# Side-chain substitutions in a minibinder against CD209 antigen-like protein E

The starting design is a 79-residue helical minibinder that rests mainly through helices 1 and 3 on strands and loops of CD209 antigen-like protein E from Ovalentaria. All structures and binding effects described here are computed, with none measured experimentally.

Target sequence: LLCPTHWRYFKTKCYFVSTVKKNWTESRRACISEGADLVIINNHEEQSFVHGMLHKDQNAWIGLTDSLTEGVWMWVDKTPVTKSYWLPGQPNNYRGQDCGEMVQTDSGGKWNDDGCFSQQLWICEK

Starting binder sequence: MLKDQIDWYRGKLYPGLPAEKLYEILDKFSDEELEKAFKFAEKEYQEFKKYGFSKNKEEIQKKAEKEFLEFLEKLLKSQ

In silico complex, binder last:
Amino acid sequence: LLCPTHWRYFKTKCYFVSTVKKNWTESRRACISEGADLVIINNHEEQSFVHGMLHKDQNAWIGLTDSLTEGVWMWVDKTPVTKSYWLPGQPNNYRGQDCGEMVQTDSGGKWNDDGCFSQQLWICEK
Amino acid sequence: MLKDQIDWYRGKLYPGLPAEKLYEILDKFSDEELEKAFKFAEKEYQEFKKYGFSKNKEEIQKKAEKEFLEFLEKLLKSQ
């Protein structure tokens, strides 16, 4: 098997969508416990694949936060955002400690900044 | 803390409500009342995420703010 049971293969990596909700930090810990981390999205093909893993009424944490270096959005591997898919007007850095989520729109998947304390599904990659 | 998390929702949902006014109200609440206020704001935020990216965002936020303040006043009156 290219990927463990319940993980999906795409371009040399394995991806997992949770069936339970956790805050961003606990979601990240859940990914790490599987030898993975929260998903990083660097290009359109990856954005489309990851969005396609979610049902139309589901949002999910991705590996994006401004809480590792306050006010600076970075991926969990500490690299800067290159291509972005934010909703119009986002991120609106309100009070810091915001985390990125994949949300559903009529025109496809976009990113929104949510409070890291919020309970969401999450997406791992390894 | 719950007060700061409620204020996070205020910034997203209730931009016409000054933070100072919100904290003045929340400072009068017990932990139980704070939990009720948090749950109310959390529920409204989940609804806002479904519809708040629409053309009617400002009207949705104004209605949500009014309902939130009415809920907080009910909690104060029940003390």

Target residues are labelled as such, and all others belong to the binder. Q5, W8, Y9 and F38 gather around target F117. D7 forms a salt bridge with target R95, K12 with target D113, and K49 with target E101 and D114.

## Candidate 1: Q5F+W8V+K49Y

This combination is predicted to be damaging. No reliable binding mode emerges. In helix 1, Q5 lies against target F117, while W8 covers target D114, G115 and F117 and hydrogen-bonds to target D98. Valine lacks that reach and donor, and tyrosine lacks the charge of K49 in helix 3. Either loss could matter.

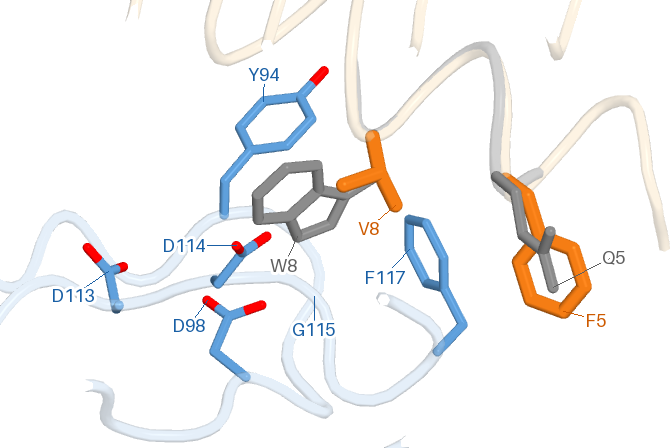
W8V and Q5F laid onto the earlier pose near target D98, D114 and F117, with old side chains gray, new ones orange and target residues blue. Here and below, any dashes link polar atoms that lie close in one sampled model; the text counts only contacts that most of the models share.

## Candidate 2: Q5K

The substitution is predicted to be neutral and is not kept. Lysine leans on target F117 as glutamine does, plausibly because both offer methylene groups to the ring.

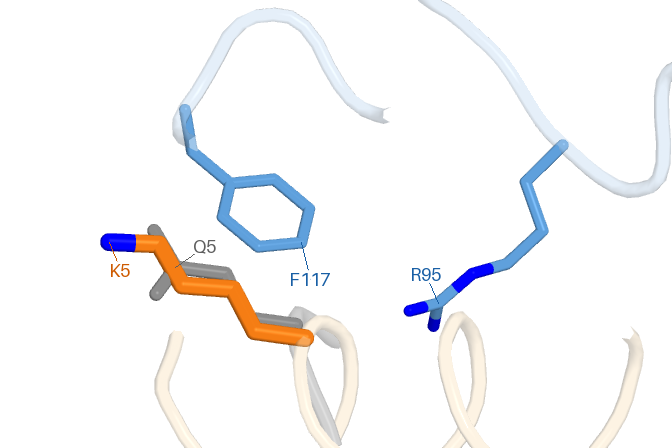
Q5K near target R95 and F117.

## Candidate 3: Q5H+R10E+K49E

Predicted affinity is lower than for the starting design. The model cannot place this binder with confidence. R10, in helix 1, originally hydrogen-bonds to target Y94. K49E would put a negative charge beside target E101 and D114, a likely liability, though not one tested alone.

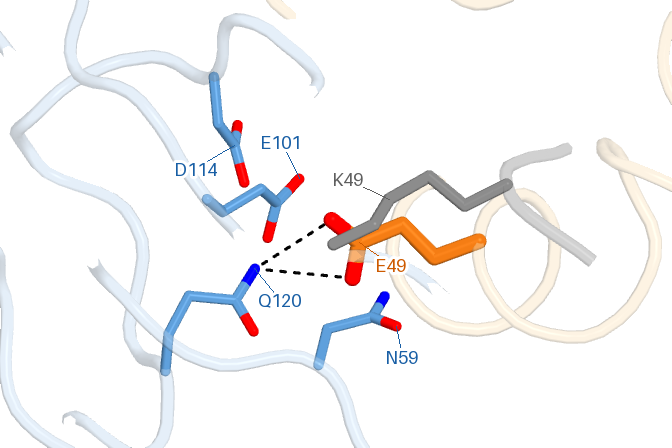
K49E near target E101 and D114.

## Candidate 4: D7Y+F38Y+F53L

These substitutions are predicted to be tolerated, without gain, so the starting design stays. Y7, in helix 1, only grazes target R95 and loses the salt bridge. Y38, in helix 3, preserves the contact with target F117. Loop residue L53 keeps target L87 but trades target N112 for P88. Losses and gains may cancel.

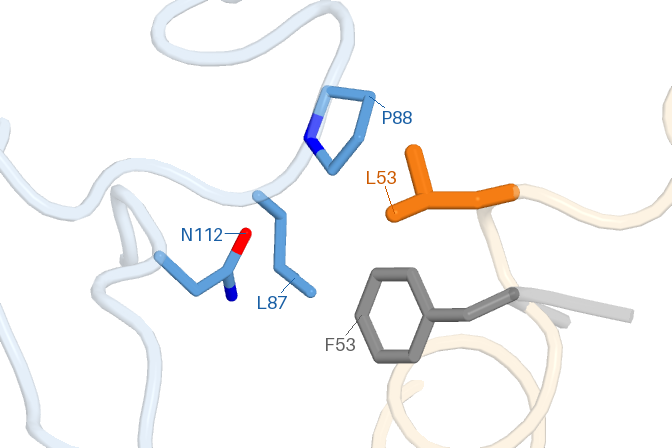
F53L near target L87, P88 and N112.

## Candidate 5: D4G+Y9Q+R10Y+Y23K

This set is expected to hurt. Its position on the target is uncertain. It removes the Y9 ring from target F117 and replaces R10 and Y23 (helix 2), which hydrogen-bond to target Y94 and R95, respectively. D4 hardly reaches the target, but glycine could loosen helix 1.

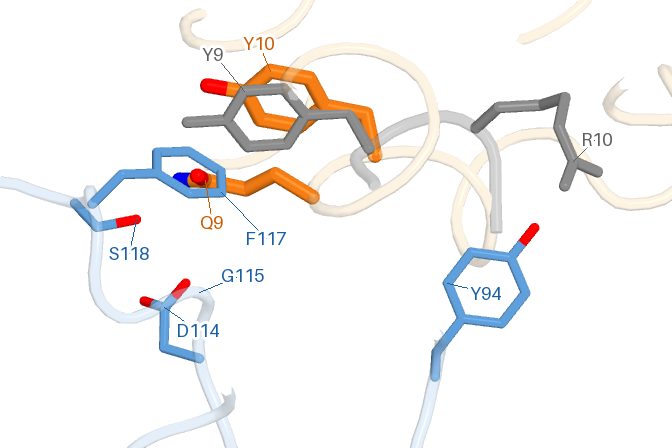
Y9Q and R10Y laid onto the earlier pose near target Y94 and F117.

## Candidate 6: Q5K+Y45H+F53M

The modelled interaction gets much stronger, making this the best design so far. In helix 3, Y45 lies against target D114 and hydrogen-bonds to target N112. H45 hydrogen-bonds to both, suggesting that the compact imidazole suits this polar site. K12 also gains hydrogen bonds to target N92 and N112.

K5 stays on target F117, while M53 just brushes target P88. Since Q5K alone is predicted to be neutral, the gain probably involves position 45 or 53.

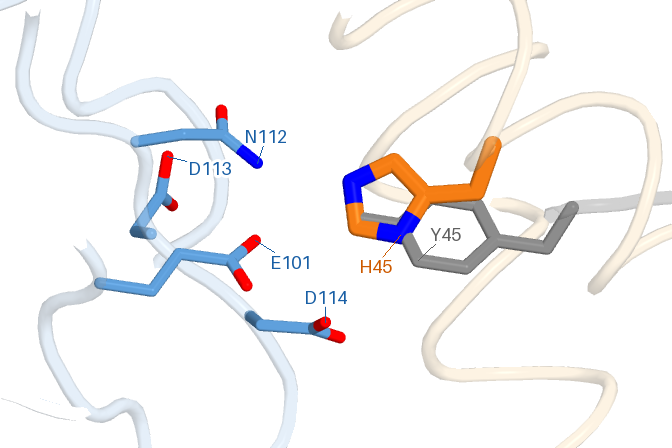
Y45H near target N112, D113 and D114.

## Candidate 7: P15K

Predicted affinity is higher, and K15 is carried forward. The original loop proline has no lasting target contact. Lysine reaches target N92, rests against it and hydrogen-bonds to its backbone, which probably explains the benefit.

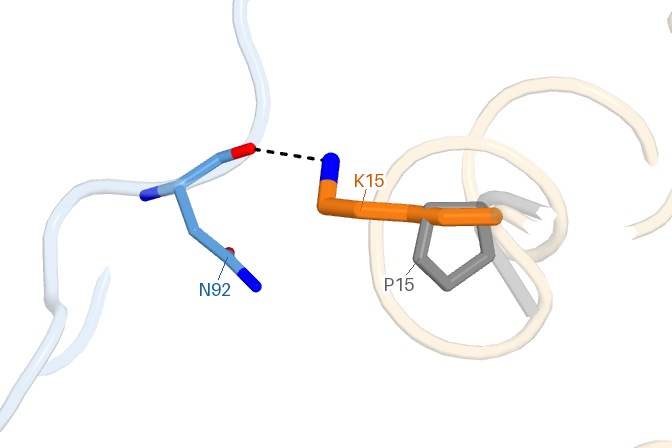
P15K near target N92.

## Candidate 8: Y9W+R10Y+K12D+K49L

The combination is predicted to be severely deleterious. No dependable complex is obtained. In the best design so far, K12 of helix 1 hydrogen-bonds to target Q90, N92 and N112 and pairs with target D113. Aspartate is shorter and oppositely charged, so it probably cannot maintain this network. K49L also removes salt bridges, and the changes at 9 and 10 may contribute.

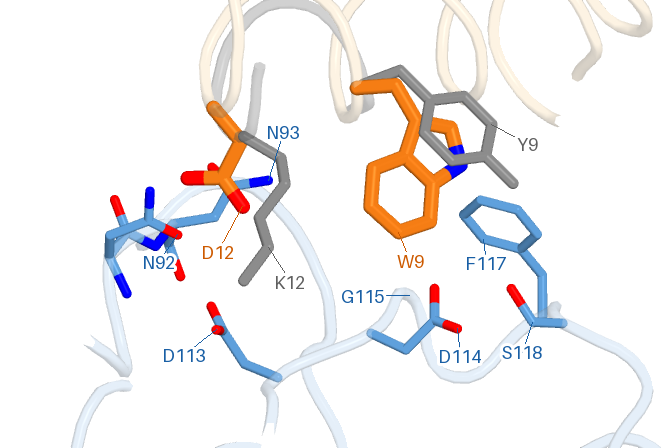
K12D and Y9W laid onto the earlier pose near target N92, D113 and F117.

## Candidate 9: K5A+F38S+Q46L+K49E

Predicted affinity is far lower. The binder has no well-defined placement. Alanine and serine shorten side chains that cover target F117, and K49E again reverses the charge facing target E101 and D114. Q46, in helix 3, has only a marginal contact with target N59 to lose.

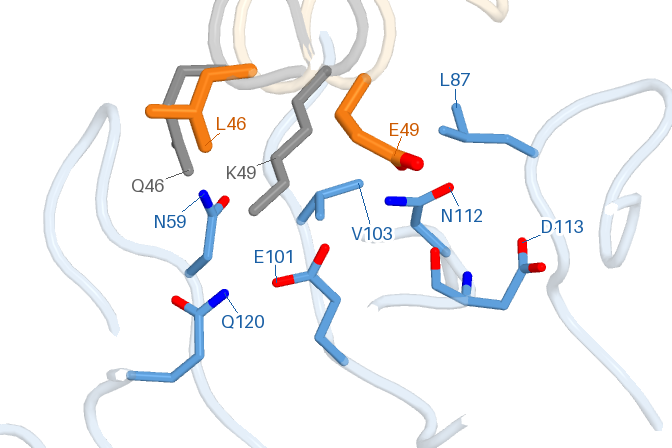
K49E and Q46L laid onto the earlier pose near target N59, E101 and V103.

## Candidate 10: E44Q

The modelled interaction is essentially unchanged, and the substitution is set aside. Neither side chain at this helix 3 position contacts the target consistently, so removing the charge probably matters little.

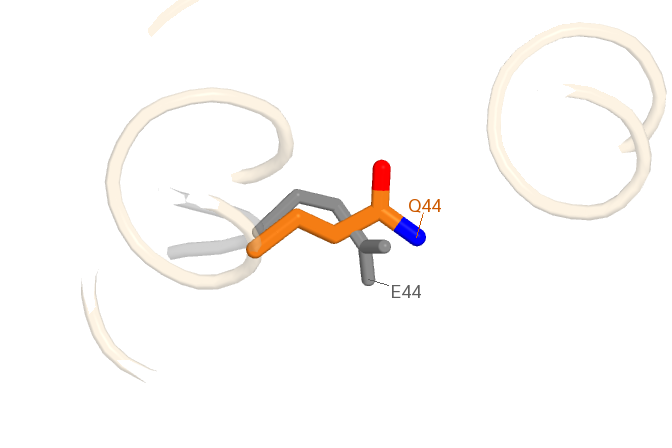
E44Q, with no target residue close enough to draw.

## Candidate 11: D7E+Y23M+E44Q+Q46E

Together these are predicted to be advantageous, and all are carried forward. E7 retains the salt bridge to target R95. E46 turns a glancing contact with target N59 into a hydrogen bond, despite lying near the like-charged target D114. M23 gives up a faint contact with target R95, and Q44 stays out of the interface. The new hydrogen bond may help, but its effect is not isolated.

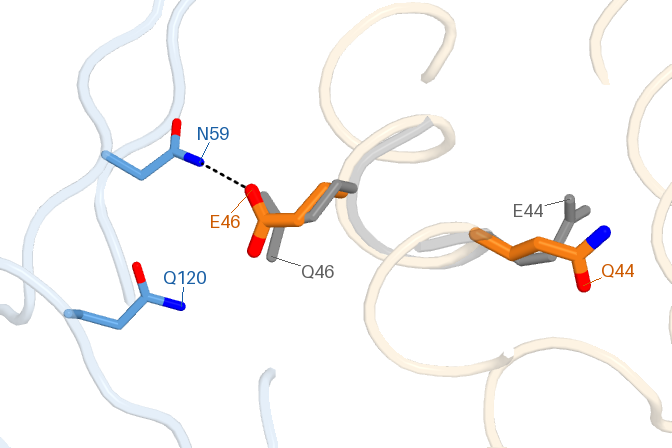
Q46E and E44Q, with target N59 and Q120.

## Candidate 12: E7I

This single change is expected to hurt greatly. The model no longer settles on a binding mode. Isoleucine cannot pair with target R95, and its branching is less favorable in a helix. Charge may not be the whole explanation, because tyrosine here is predicted to be tolerated in candidate 4, in a different background.

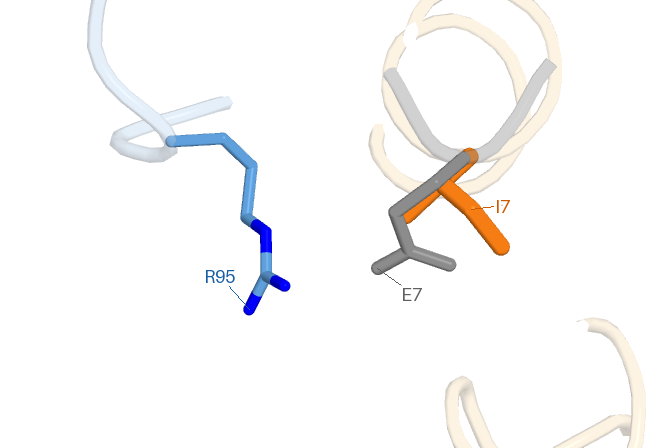
E7I laid onto the earlier pose near target R95.

## Candidate 13: K57H

The modelled interaction gets weaker. From helix 4, K57 hydrogen-bonds to the backbone of target P88. Histidine makes no persistent contact, probably because it is too short.

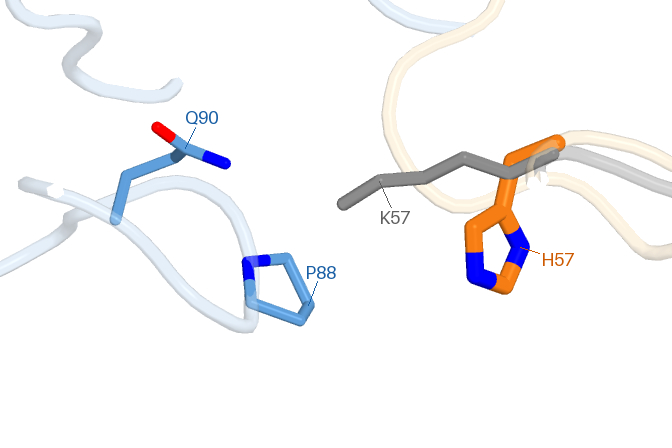
K57H near target P88 and Q90.

## Candidate 14: E7N+H45Y+E46K+G52Q

This set is predicted to be highly damaging. The binder shifts on the target. N7 exchanges the salt bridge with target R95 for a hydrogen bond to target Y94. Y45 still touches target D114 but lacks histidine's hydrogen bonds, and K46 loses target N59.

Loop residue Q52 gains hydrogen bonds to target Q90 and N112, where glycine only skims target L87 and P88. W8, however, loses contact with target N93 and D113. The new bonds apparently cannot offset the disrupted ones.

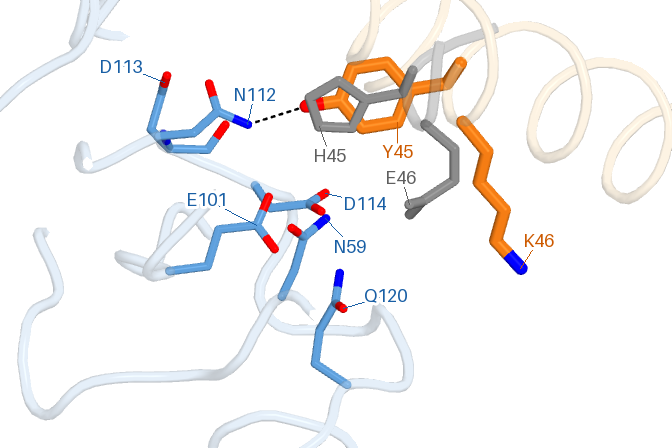
H45Y and E46K near target N59, N112 and D114.

## Candidate 15: E7W+F38V+K49N

A large drop in affinity is predicted. The docking arrangement is unresolved. Tryptophan and asparagine cannot form the salt bridges of E7 (target R95) and K49 (target E101 and D114), while valine offers target F117 less surface than F38. Their separate contributions are unknown.

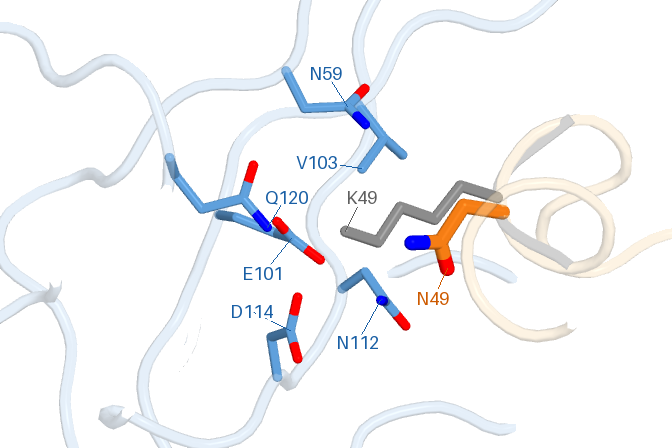
K49N laid onto the earlier pose near target E101, V103 and D114.

## Candidate 16: K57F

Phenylalanine here is predicted to be deleterious. It has no donor for the backbone of target P88 and only brushes target Q90. K15 also stops resting against target N92. As with histidine, a ring seems a poor replacement for a long, flexible donor.

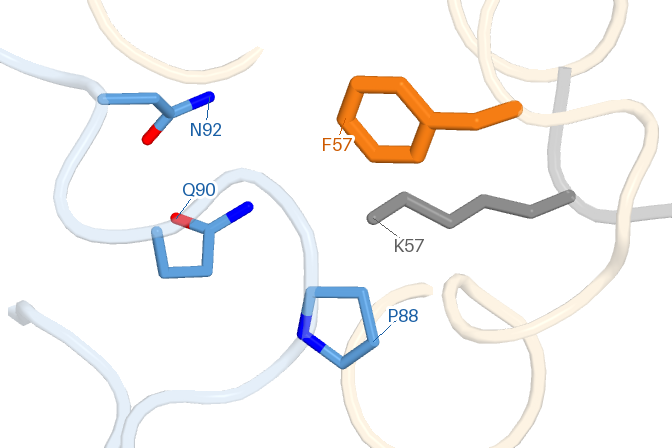
K57F near target P88, Q90 and N92.

## Final design

The best design overall is candidate 11, which carries Q5K+D7E+P15K+Y23M+E44Q+Y45H+Q46E+F53M relative to the start. Its predicted affinity is much higher than the starting design's, and its interface is modelled with confidence.

Final binder sequence: MLKDKIEWYRGKLYKGLPAEKLMEILDKFSDEELEKAFKFAEKQHEEFKKYGMSKNKEEIQKKAEKEFLEFLEKLLKSQ

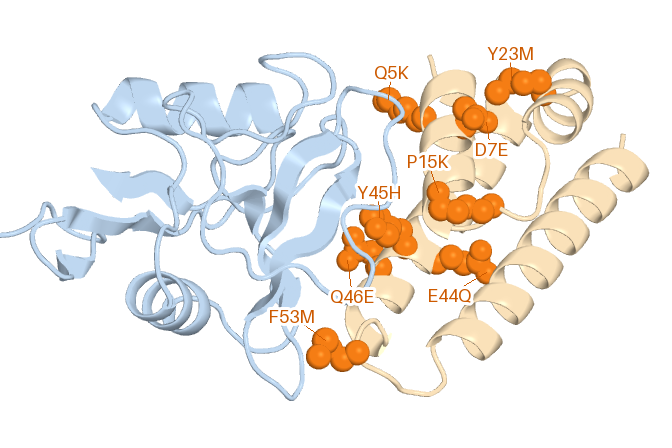
The final complex, with the target pale blue, the binder pale orange and side chains that differ from the start as orange spheres.

## What the predictions favor

The predictions favor positive charges and hydrogen-bond donors against the target's acidic, amide-rich center: K12 at target Q90, N92, N112 and D113, H45 at target N112 and D114, and K49 at target E101 and D114. Around target F117 they favor aromatic surface from W8, Y9 and F38, while F48 and M53 cover target L87. Support for these positions comes from contacts and combined substitutions.

Single substitutions support lysine at 15 and 57, reaching the backbones of target N92 and P88, and glutamate over isoleucine at 7, facing target R95. E46 may add a useful acceptor for target N59, whereas positions 5 and 44 tolerate the single changes tried.

The predictions argue against rings at 57 and isoleucine at 7. Less directly, they argue against removing or reversing the charges at 12 and 49 and against shrinking the side chains around target F117.